Designing a nanobody against the thiol-disulfide oxidoreductase DCC

The target is the bacterial thiol-disulfide oxidoreductase DCC, or possibly one domain of it.

Target sequence: MITVWYDAQCGLCSREINHYRRIAPAGIFHWRDVMASETELQQHGITVAQGLLALHARDDAGTIHQGVDAFILIWRQLKRWRLLAVLIALPGIRQAAGLAYRFFANWRFQKLTHCQVAAQQEKCD

Starting nanobody sequence: QLQLVESGGGLVQAGGSMRLSCAASRNITNLVTGWHRQAPGKQRELVAKIFYRLLLYADSVKGRFTISRDNTKNTVYLQMNSLKVEDTAVYYCAALDDAYDLEYWGQGTQVTVSS

Predicted starting complex, target first:
């Protein structure tokens, strides 16, 4: 079972994840809202702010993947998306996609109010 | 569509306490909710926000005001202690749905702190 933690309050993120939920084979994924999963994320050393910033996924072996690597993990399980996972995982392409994702993720994080509240709370903790 | 209705405002002596309530017409679990206030002749300012366990307070109210939320009652609360005359304002309940960039406001409730 692959567990995926996503930001359900981000319109773009949730629409993309809902597409994957619709096409995924039954019983492969456990889809979790970051805001409902604080305790579970903390057990992996992931703060709520970190979970809102980037997609995180845990594979069957218990390894945590984040960002582009989490998307690659998901795409490998989806028949039509498997080729994309192979292509994005290639050296050079993976690094470029990772940079692009970090840039987009930071931009999105700065625009969303719930992300900013989480960031401020983390500073005070 | 979300409707927010504030209650609990009124007149209170300086140093006193007051609790505001904001009743929402639907579930607010996934919304960033909070309170803003507008004193006469001033700009509306943030007082406090709450989202799940995450809290944010304006510096001017830290330690005196406490925001809380009961999602089963769709209600946001603001407990105001050690009130000062400068806390006199119209207090507005607000809710933000970040998923759809939608912002909702209540009608406001007057809080007057007398010396």
């Amino acid at each position: 079972m692959i567990t995926v933690w996503y930001d359900a309050q981000c319109g773009l993120c949730s629409r993309e994840i809902n597409h994957y939920r619709r096409i995924a084979p039954a019983g492969i994924f456990h889809w979790r809202d970051v805001m409902a999963s604080e305790t579970e994320l903390q057990q992996h050393g992931i703060t709520v702010a970190q979970g809102l910033l980037a997609l995180h996924a845990r594979d069957d072996a218990g390894t945590i993947h984040q960002g582009v690597d989490a998307f690659i993990l998901i795409w490998r399980q989806l028949k039509r998306w498997r080729l994309l996972a192979v292509l994005i995982a290639l050296p050079g392409i993976r690094q470029a996609a990772g940079l692009a994702y970090r840039f987009f993720a930071n931009w999105r994080f700065q625009k969303l109010t719930h992300c900013q509240v989480a960031a401020q709370q983390e500073k005070c903790d | 569509q979300l409707q927010l209705v504030e209650s609990g405002g009124g007149l209170v002596q300086a140093g006193g306490s007051m609790r505001l309530s904001c009743a929402a017409s639907r579930n607010i679990t996934n919304l960033v909710t909070g309170w803003h206030r507008q004193a006469p002749g001033k700009q509306r300012e943030l007082v406090a926000k709450i989202f799940y366990r995450l809290l944010l307070y304006a510096d001017s109210v830290k330690g005196r005001f406490t925001i809380s939320r009961d999602n089963t009652k769709n209600t946001v609360y603001l407990q105001m202690n050690s009130l000062k005359v400068e806390d006199t304002a119209v207090y507005y309940c607000a809710a933000l749905d970040d998923a759809y960039d939608l912002e909702y406001w209540g009608q406001g409730t007057q809080v007057t702190v007398s010396s």

The site on the target combines a loop bearing Gln9, a helical patch around Met35 and Glu38, and a mostly helical stretch from Lys111 to Cys124. The nanobody meets it chiefly through its second and third binding loops, CDR2 and CDR3, with some help from CDR1. Numbering is sequential along each chain and follows no antibody scheme.

Every structure and binding outcome here comes from computation rather than experiment. Each trial makes swaps in the binder and is compared with the best design so far.

1. Q: In CDR2, Tyr52 rests against target Met35, and the backbone of Leu55 hydrogen-bonds to target Gln121. What does Tyr52→Pro/Leu55→Val do?
A: Computed binding goes down sharply, and no reliable bound structure emerges. Proline removes the aromatic ring and restricts the backbone, while valine branches close to it. Either could distort the loop. The starting design stays.

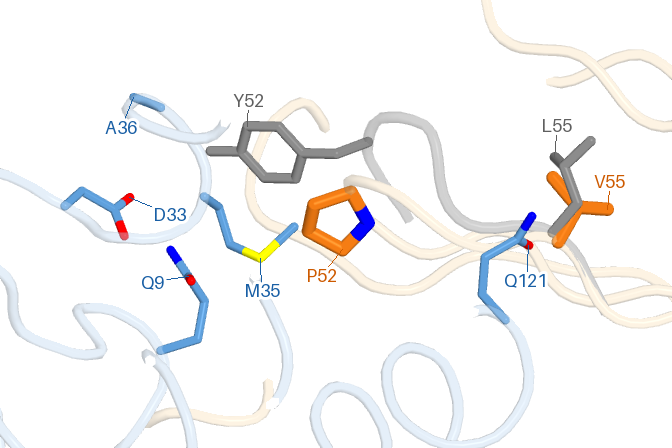
Tyr52→Pro/Leu55→Val is laid onto the earlier pose, with old side chains gray, new ones orange and target residues, including Met35 and Gln121, blue. Dashes in these pictures mark polar contacts in a single prediction; only those that persist from model to model count as bonds in the text.

2. Q: Ala99 in CDR3 touches target Gln9, and their backbones share a hydrogen bond. How does Tyr52→Leu/Ala99→Pro fare, which also alters the contact with target Met35?
A: It is a far poorer predicted binder, with no dependable placement on the target. Proline cannot donate a backbone hydrogen bond and may upset that pairing, but losing the tyrosine could matter as much.

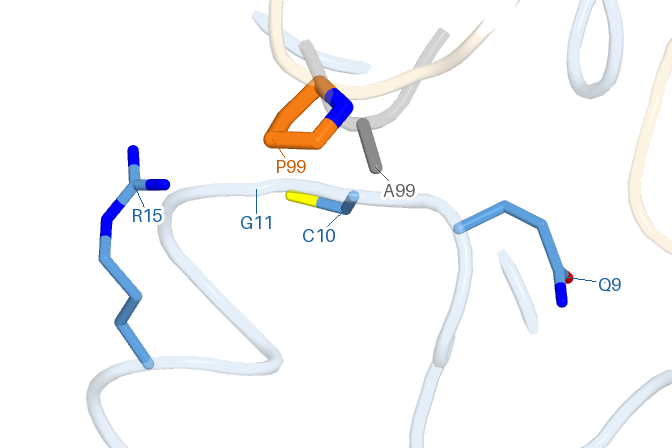
Ala99→Pro is overlaid on the earlier pose near target Gln9, Cys10 and Gly11.

3. Q: Arg53 in CDR2 forms a salt bridge with target Glu38. Asp98 in CDR3 nestles against target Leu112, Thr113 and His114, hydrogen-bonding to the backbone of the last two and to the histidine side chain. What follows from Arg53→Tyr/Asp98→Leu?
A: Computed binding goes far down, leaving the complex uncertain. Leucine's side chain cannot replace aspartate's hydrogen bonds, a plausible cause, though this trial does not separate the swaps.

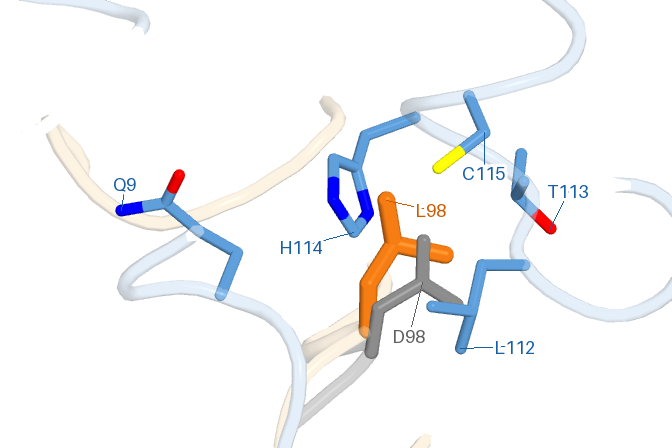
Asp98→Leu is laid onto the earlier pose beside target Leu112, Thr113 and His114.

4. Q: What happens when Tyr52→Ile alone changes the side chain lying against target Met35?
A: The variant is a much poorer predicted binder and finds no convincing pose. Isoleucine is hydrophobic but shorter and branched, so it probably cannot reproduce the broad face that an aromatic ring offers methionine.

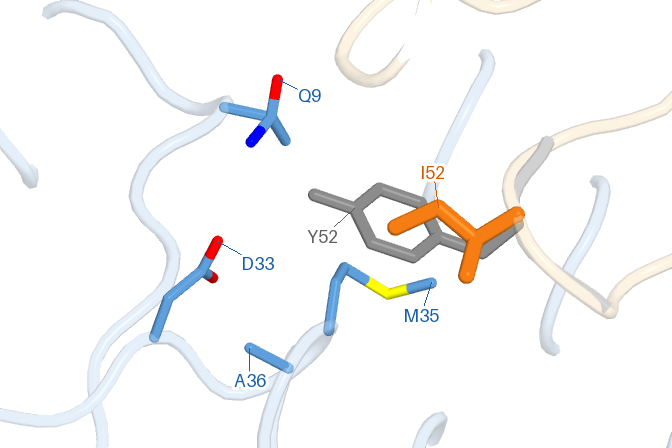
Tyr52→Ile is shown with target Gln9, Asp33 and Met35.

5. Q: Asp98→His puts a polar ring where aspartate bonds to target Thr113 and His114. How does the prediction respond?
A: Computed binding goes down steeply, and the new contacts cannot be trusted. Backbone NH groups at the start of a helix often favor a small, negative acceptor, and histidine is probably too bulky and lacks the charge.

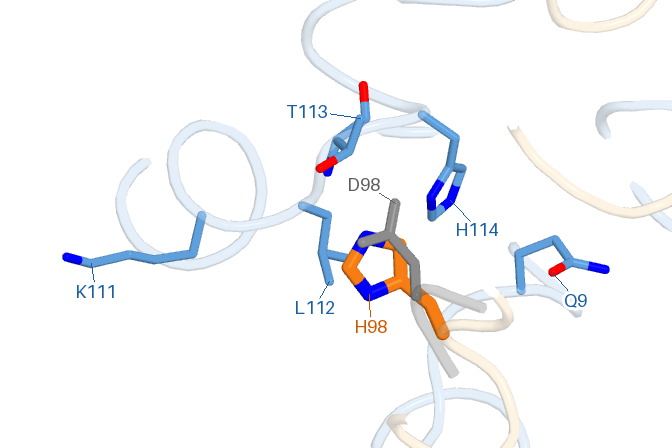
Asp98→His appears beside target Leu112, Thr113 and His114.

6. Q: Leu96 in CDR3 leans on target Thr113. What comes of Leu96→Thr?
A: This is a better predicted binder and becomes the best design so far. Thr96 keeps the same partner, while binder Asn30 stops packing against target Gln9 but still hydrogen-bonds to it. A smaller, more polar residue may suit the neighboring threonine, although the contacts do not explain the gain.

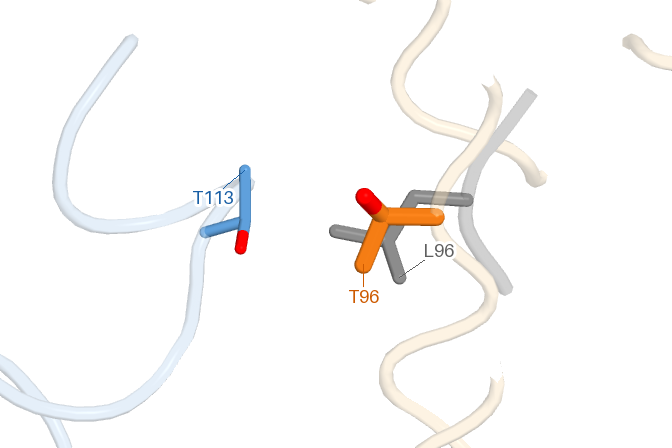
Leu96→Thr is shown with target Thr113.

7. Q: With Thr96 in place, Tyr52 still meets target Met35, and the Leu55 backbone bonds to target Gln121. Where does Tyr52→Glu/Leu55→Thr lead?
A: Computed binding goes down a long way, with no credible complex. A charged glutamate seems a poor partner for methionine, though threonine could also disturb the loop.

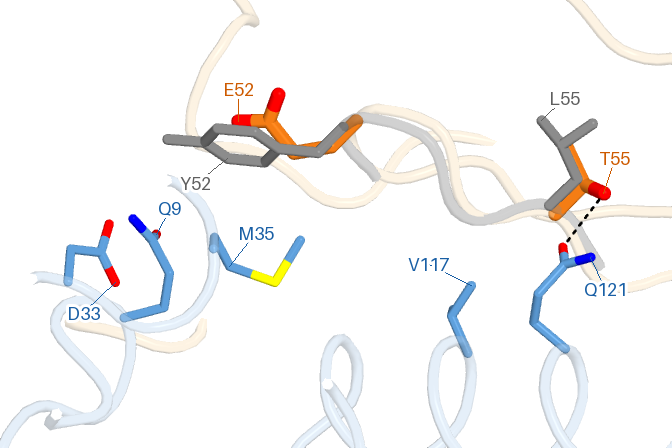
Tyr52→Glu/Leu55→Thr is drawn with target Asp33, Met35, Val117 and Gln121.

8. Q: Asn30 in CDR1 hydrogen-bonds to target Gln9. What is the effect of Asn30→Arg?
A: Computed binding is about unchanged, so Asn30 stays. Arginine gives up the hydrogen bond and only grazes target Ala8 and Gln9, which suggests that this bond contributes little.

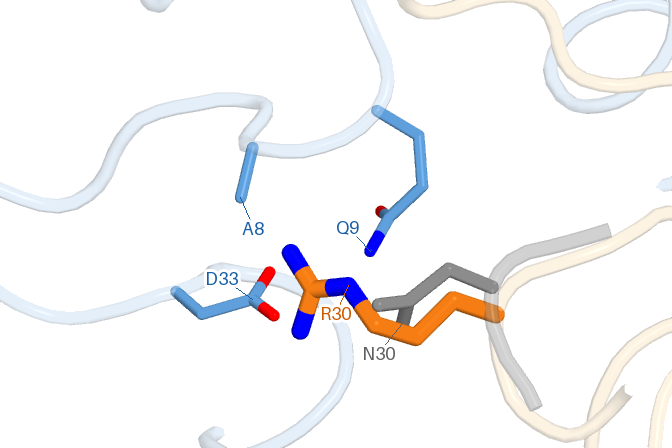
Asn30→Arg appears with target Ala8, Gln9 and Asp33.

9. Q: How does Tyr52→Leu fare by itself, replacing the ring next to target Met35?
A: It makes a far poorer predicted binder whose position is unresolved. The swap is therefore harmful even without the proline of trial 2. Like isoleucine, leucine suggests that hydrophobicity alone cannot substitute for tyrosine's shape.

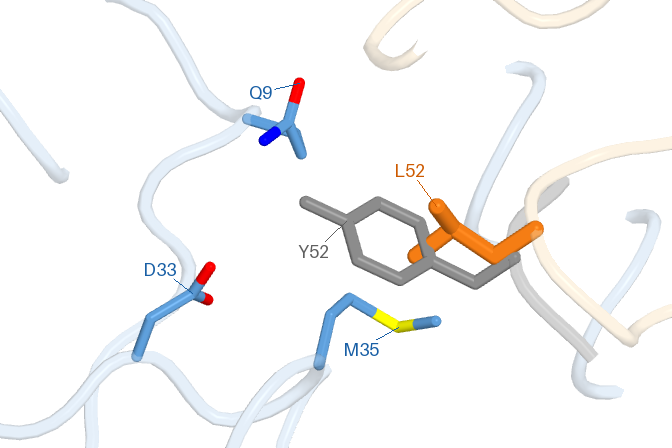
Tyr52→Leu is shown near target Gln9, Asp33 and Met35.

10. Q: Thr96 touches target Thr113. What does Thr96→Ile do, keeping the branched shape but removing the hydroxyl?
A: Computed binding stays roughly level, and Thr96 is retained. Isoleucine touches the same target residue. The hydroxyl thus looks dispensable, and branching near the backbone may be what sets both residues apart from leucine.

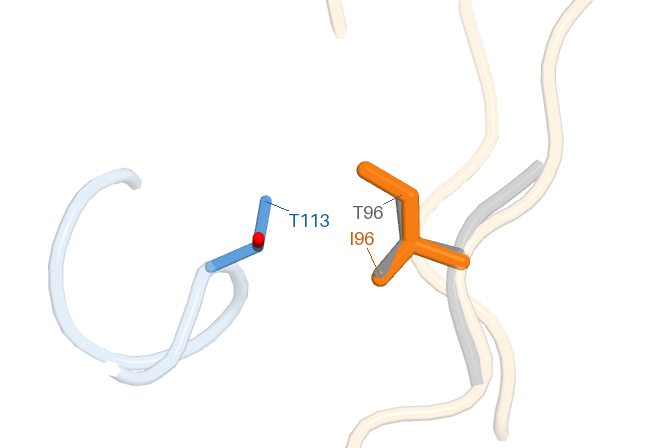
Thr96→Ile is drawn beside target Thr113.

11. Q: Asp98→Gln places an amide where aspartate hydrogen-bonds to target Thr113 and His114. What is the result?
A: The design is a much poorer predicted binder, without a reliable pose. Glutamine can accept hydrogen bonds, but it is longer and neutral, so reach, charge or both probably matter.

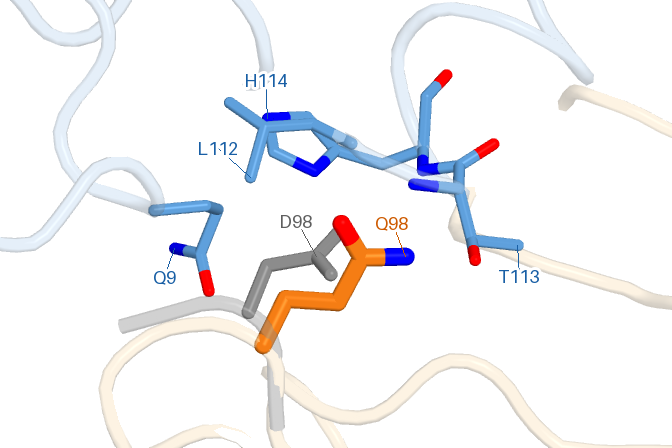
Asp98→Gln is shown with target Leu112, Thr113 and His114.

12. Q: Arg53 lies against target Glu38 in a salt bridge, and Ala99 pairs with the backbone of target Gln9. What happens with Arg53→Tyr/Ala99→Leu?
A: Computed binding goes up, and both swaps are carried forward. Tyr53 hydrogen-bonds to the backbone of target Met35 and spreads over Met35, Glu38 and Val48. Leu99 keeps the backbone bond and adds packing against target Gln9, which binder Asn30 also regains. Broader contact may outweigh the lost salt bridge, but neither swap can be credited alone.

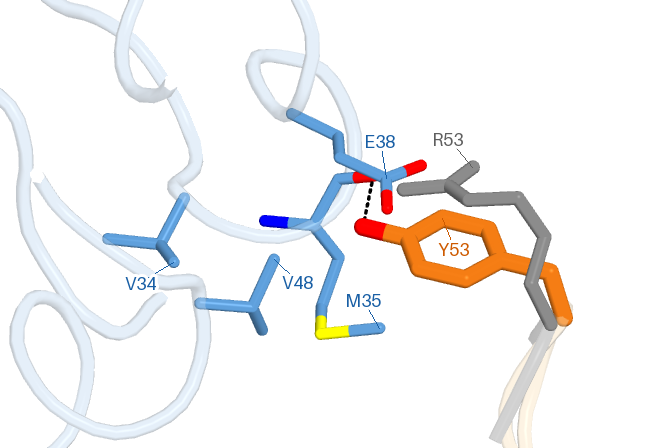
Arg53→Tyr appears with target Val34, Met35, Glu38 and Val48.

13. Q: Tyr53 now spans target Met35, Glu38 and Val48. How does Tyr53→Ile compare?
A: It is a far poorer predicted binder. Isoleucine reaches only target Glu38, so the loss probably reflects the missing hydrogen bond and the missing hydrophobic contact with the other two residues.

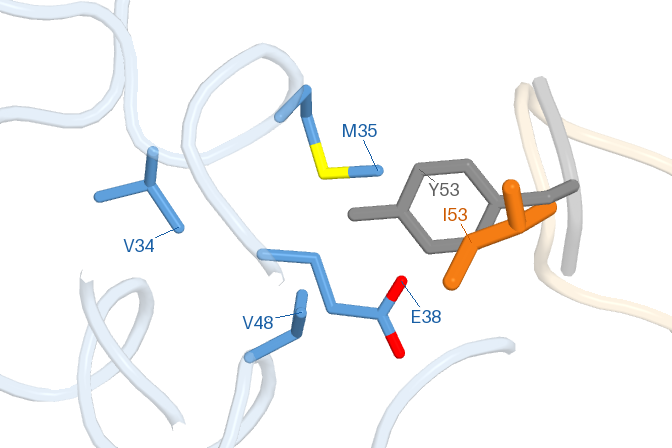
Tyr53→Ile is drawn with target Met35, Glu38 and Val48.

14. Q: In CDR2, Phe51 sits among target Gln9, Met35 and His114, while Leu54 touches target Met35, Ala118 and Gln121. What does Phe51→His/Leu54→Tyr bring?
A: Computed binding goes down heavily, and no trustworthy complex forms. Histidine adds polarity and tyrosine adds bulk where the parts of the site meet, so either could spoil the fit.

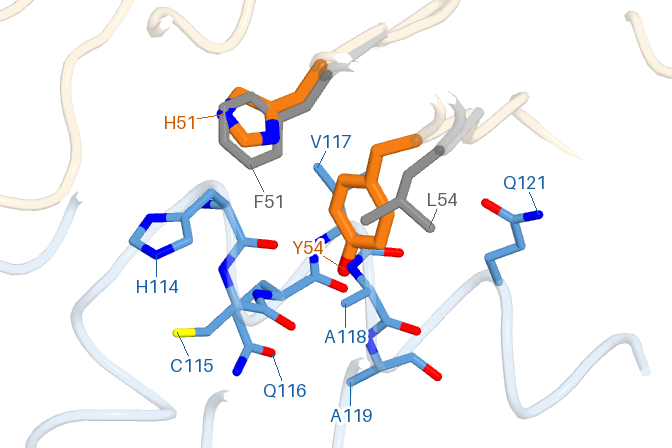
Phe51→His/Leu54→Tyr is overlaid on the earlier pose near target His114, Ala118 and Gln121.

15. Q: Leu56 in CDR2 rests on target Val117 and Gln120. What follows from Leu56→Glu?
A: The variant is a better predicted binder and takes over as the best design so far. Glu56 touches only target Gln120, and binder Leu54 loses contact with target Gln121. Glutamate may suit a polar edge of the interface, but no new contact accounts for the gain.

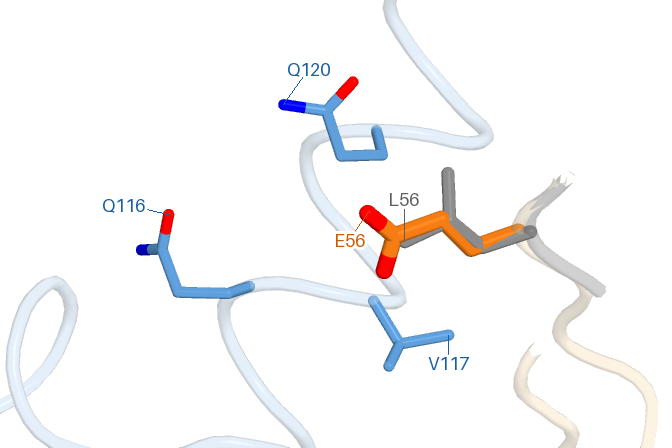
Leu56→Glu is shown beside target Gln116, Val117 and Gln120.

16. Q: Lys49 in CDR2 lies along target Thr113 and Val117. What happens when Lys49→Glu reverses its charge?
A: Computed binding goes far down, with the pose left uncertain. Lysine has no salt bridge to the target to lose, so the cause may be glutamate's shorter reach or a negative charge next to valine.

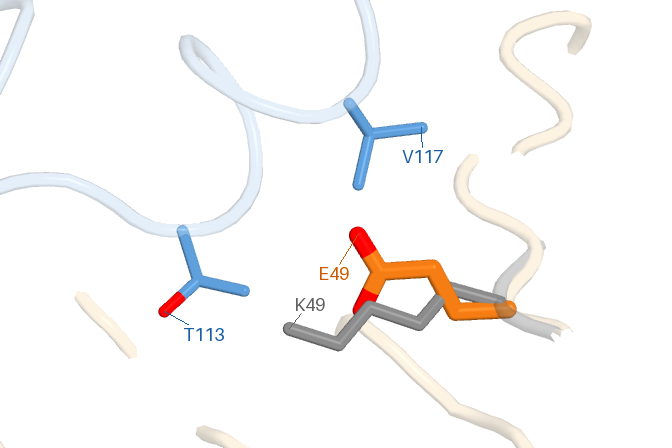
Lys49→Glu is laid onto the earlier pose with target Thr113 and Val117.

17. Q: Phe51 bridges target Gln9, Met35 and His114. How does the design respond to Phe51→Thr?
A: It becomes a much poorer predicted binder that cannot be placed reliably. Threonine is probably too small to connect the three parts of the site as the ring does.

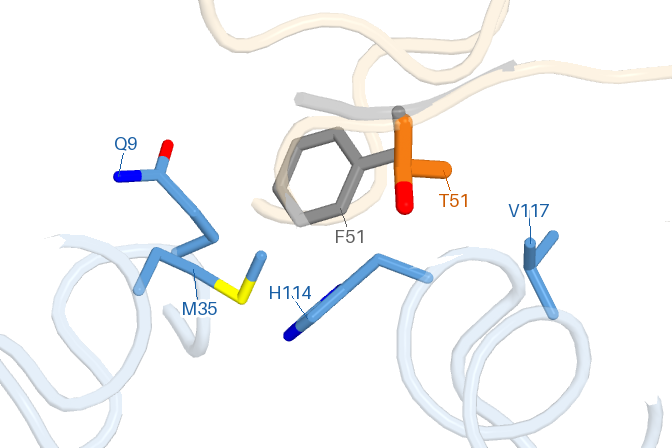
Phe51→Thr is overlaid on the earlier pose among target Gln9, Met35 and His114.

18. Q: Asp98→Ile sets a hydrophobic side chain where aspartate meets target Leu112, Thr113 and His114. Where does that lead?
A: Computed binding goes down sharply, with no convincing bound arrangement. Any contact with the target's leucine seems unable to repay the lost hydrogen bonds, in keeping with the other replacements of this aspartate.

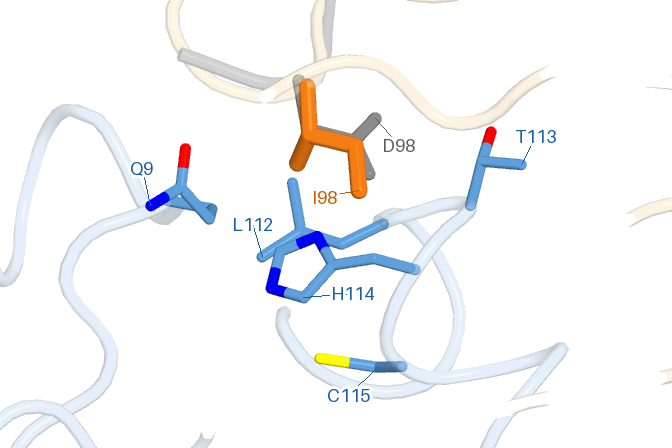
Asp98→Ile is laid onto the earlier pose near target Leu112, Thr113 and His114.

19. Q: Leu54 contacts target Met35 and Ala118. What does Leu54→Ala do?
A: The result is a far poorer predicted binder with no dependable pose, so Leu54 stays. Alanine's methyl group probably leaves a gap between these hydrophobic target residues.

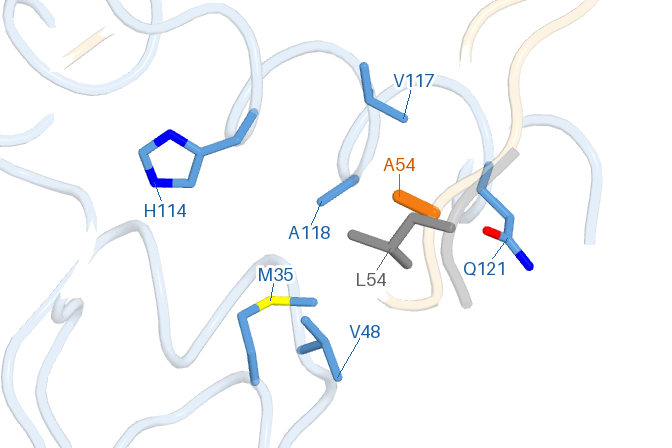
Leu54→Ala is overlaid on the earlier pose with target Met35, Ala118 and Gln121.

The best design overall comes from trial 15 and carries Arg53→Tyr/Leu56→Glu/Leu96→Thr/Ala99→Leu. It is a far better predicted binder than the start, and its interface is modelled with confidence.

Final sequence: QLQLVESGGGLVQAGGSMRLSCAASRNITNLVTGWHRQAPGKQRELVAKIFYYLLEYADSVKGRFTISRDNTKNTVYLQMNSLKVEDTAVYYCAATDDLYDLEYWGQGTQVTVSS

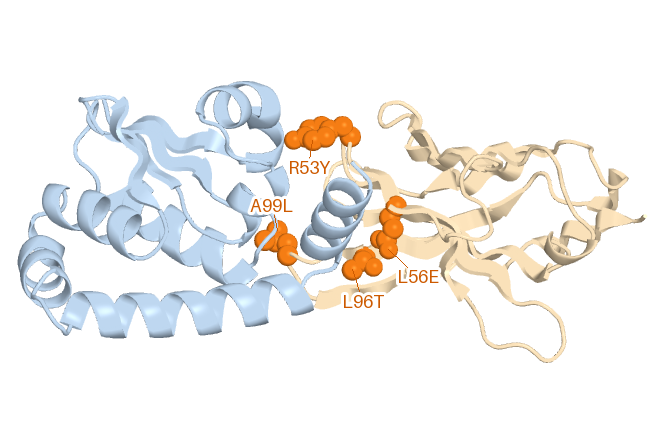
The whole final complex shows the target in pale blue and the binder in pale orange, with side chains that differ from the start as orange spheres.

The predictions favor a binder that surrounds target Met35 with aromatic and hydrophobic CDR2 side chains: Phe51, Tyr52, Tyr53 and Leu54. In CDR3 they favor Asp98, whose short acidic side chain hydrogen-bonds to target Thr113 and His114. Backbone bonds from binder Leu55 to target Gln121 and from binder Leu99 to target Gln9 accompany these anchors.

Elsewhere on the binder, the predictions prefer lysine to glutamate at 49, glutamate to leucine at 56, and threonine or isoleucine at 96. Position 30 accepts asparagine or arginine, and Leu99 is supported only together with Tyr53. They argue against shrinking Phe51 or Leu54, trading either tyrosine for an aliphatic side chain, reversing the charge of Lys49, or replacing Asp98, even with a polar residue such as glutamine or histidine.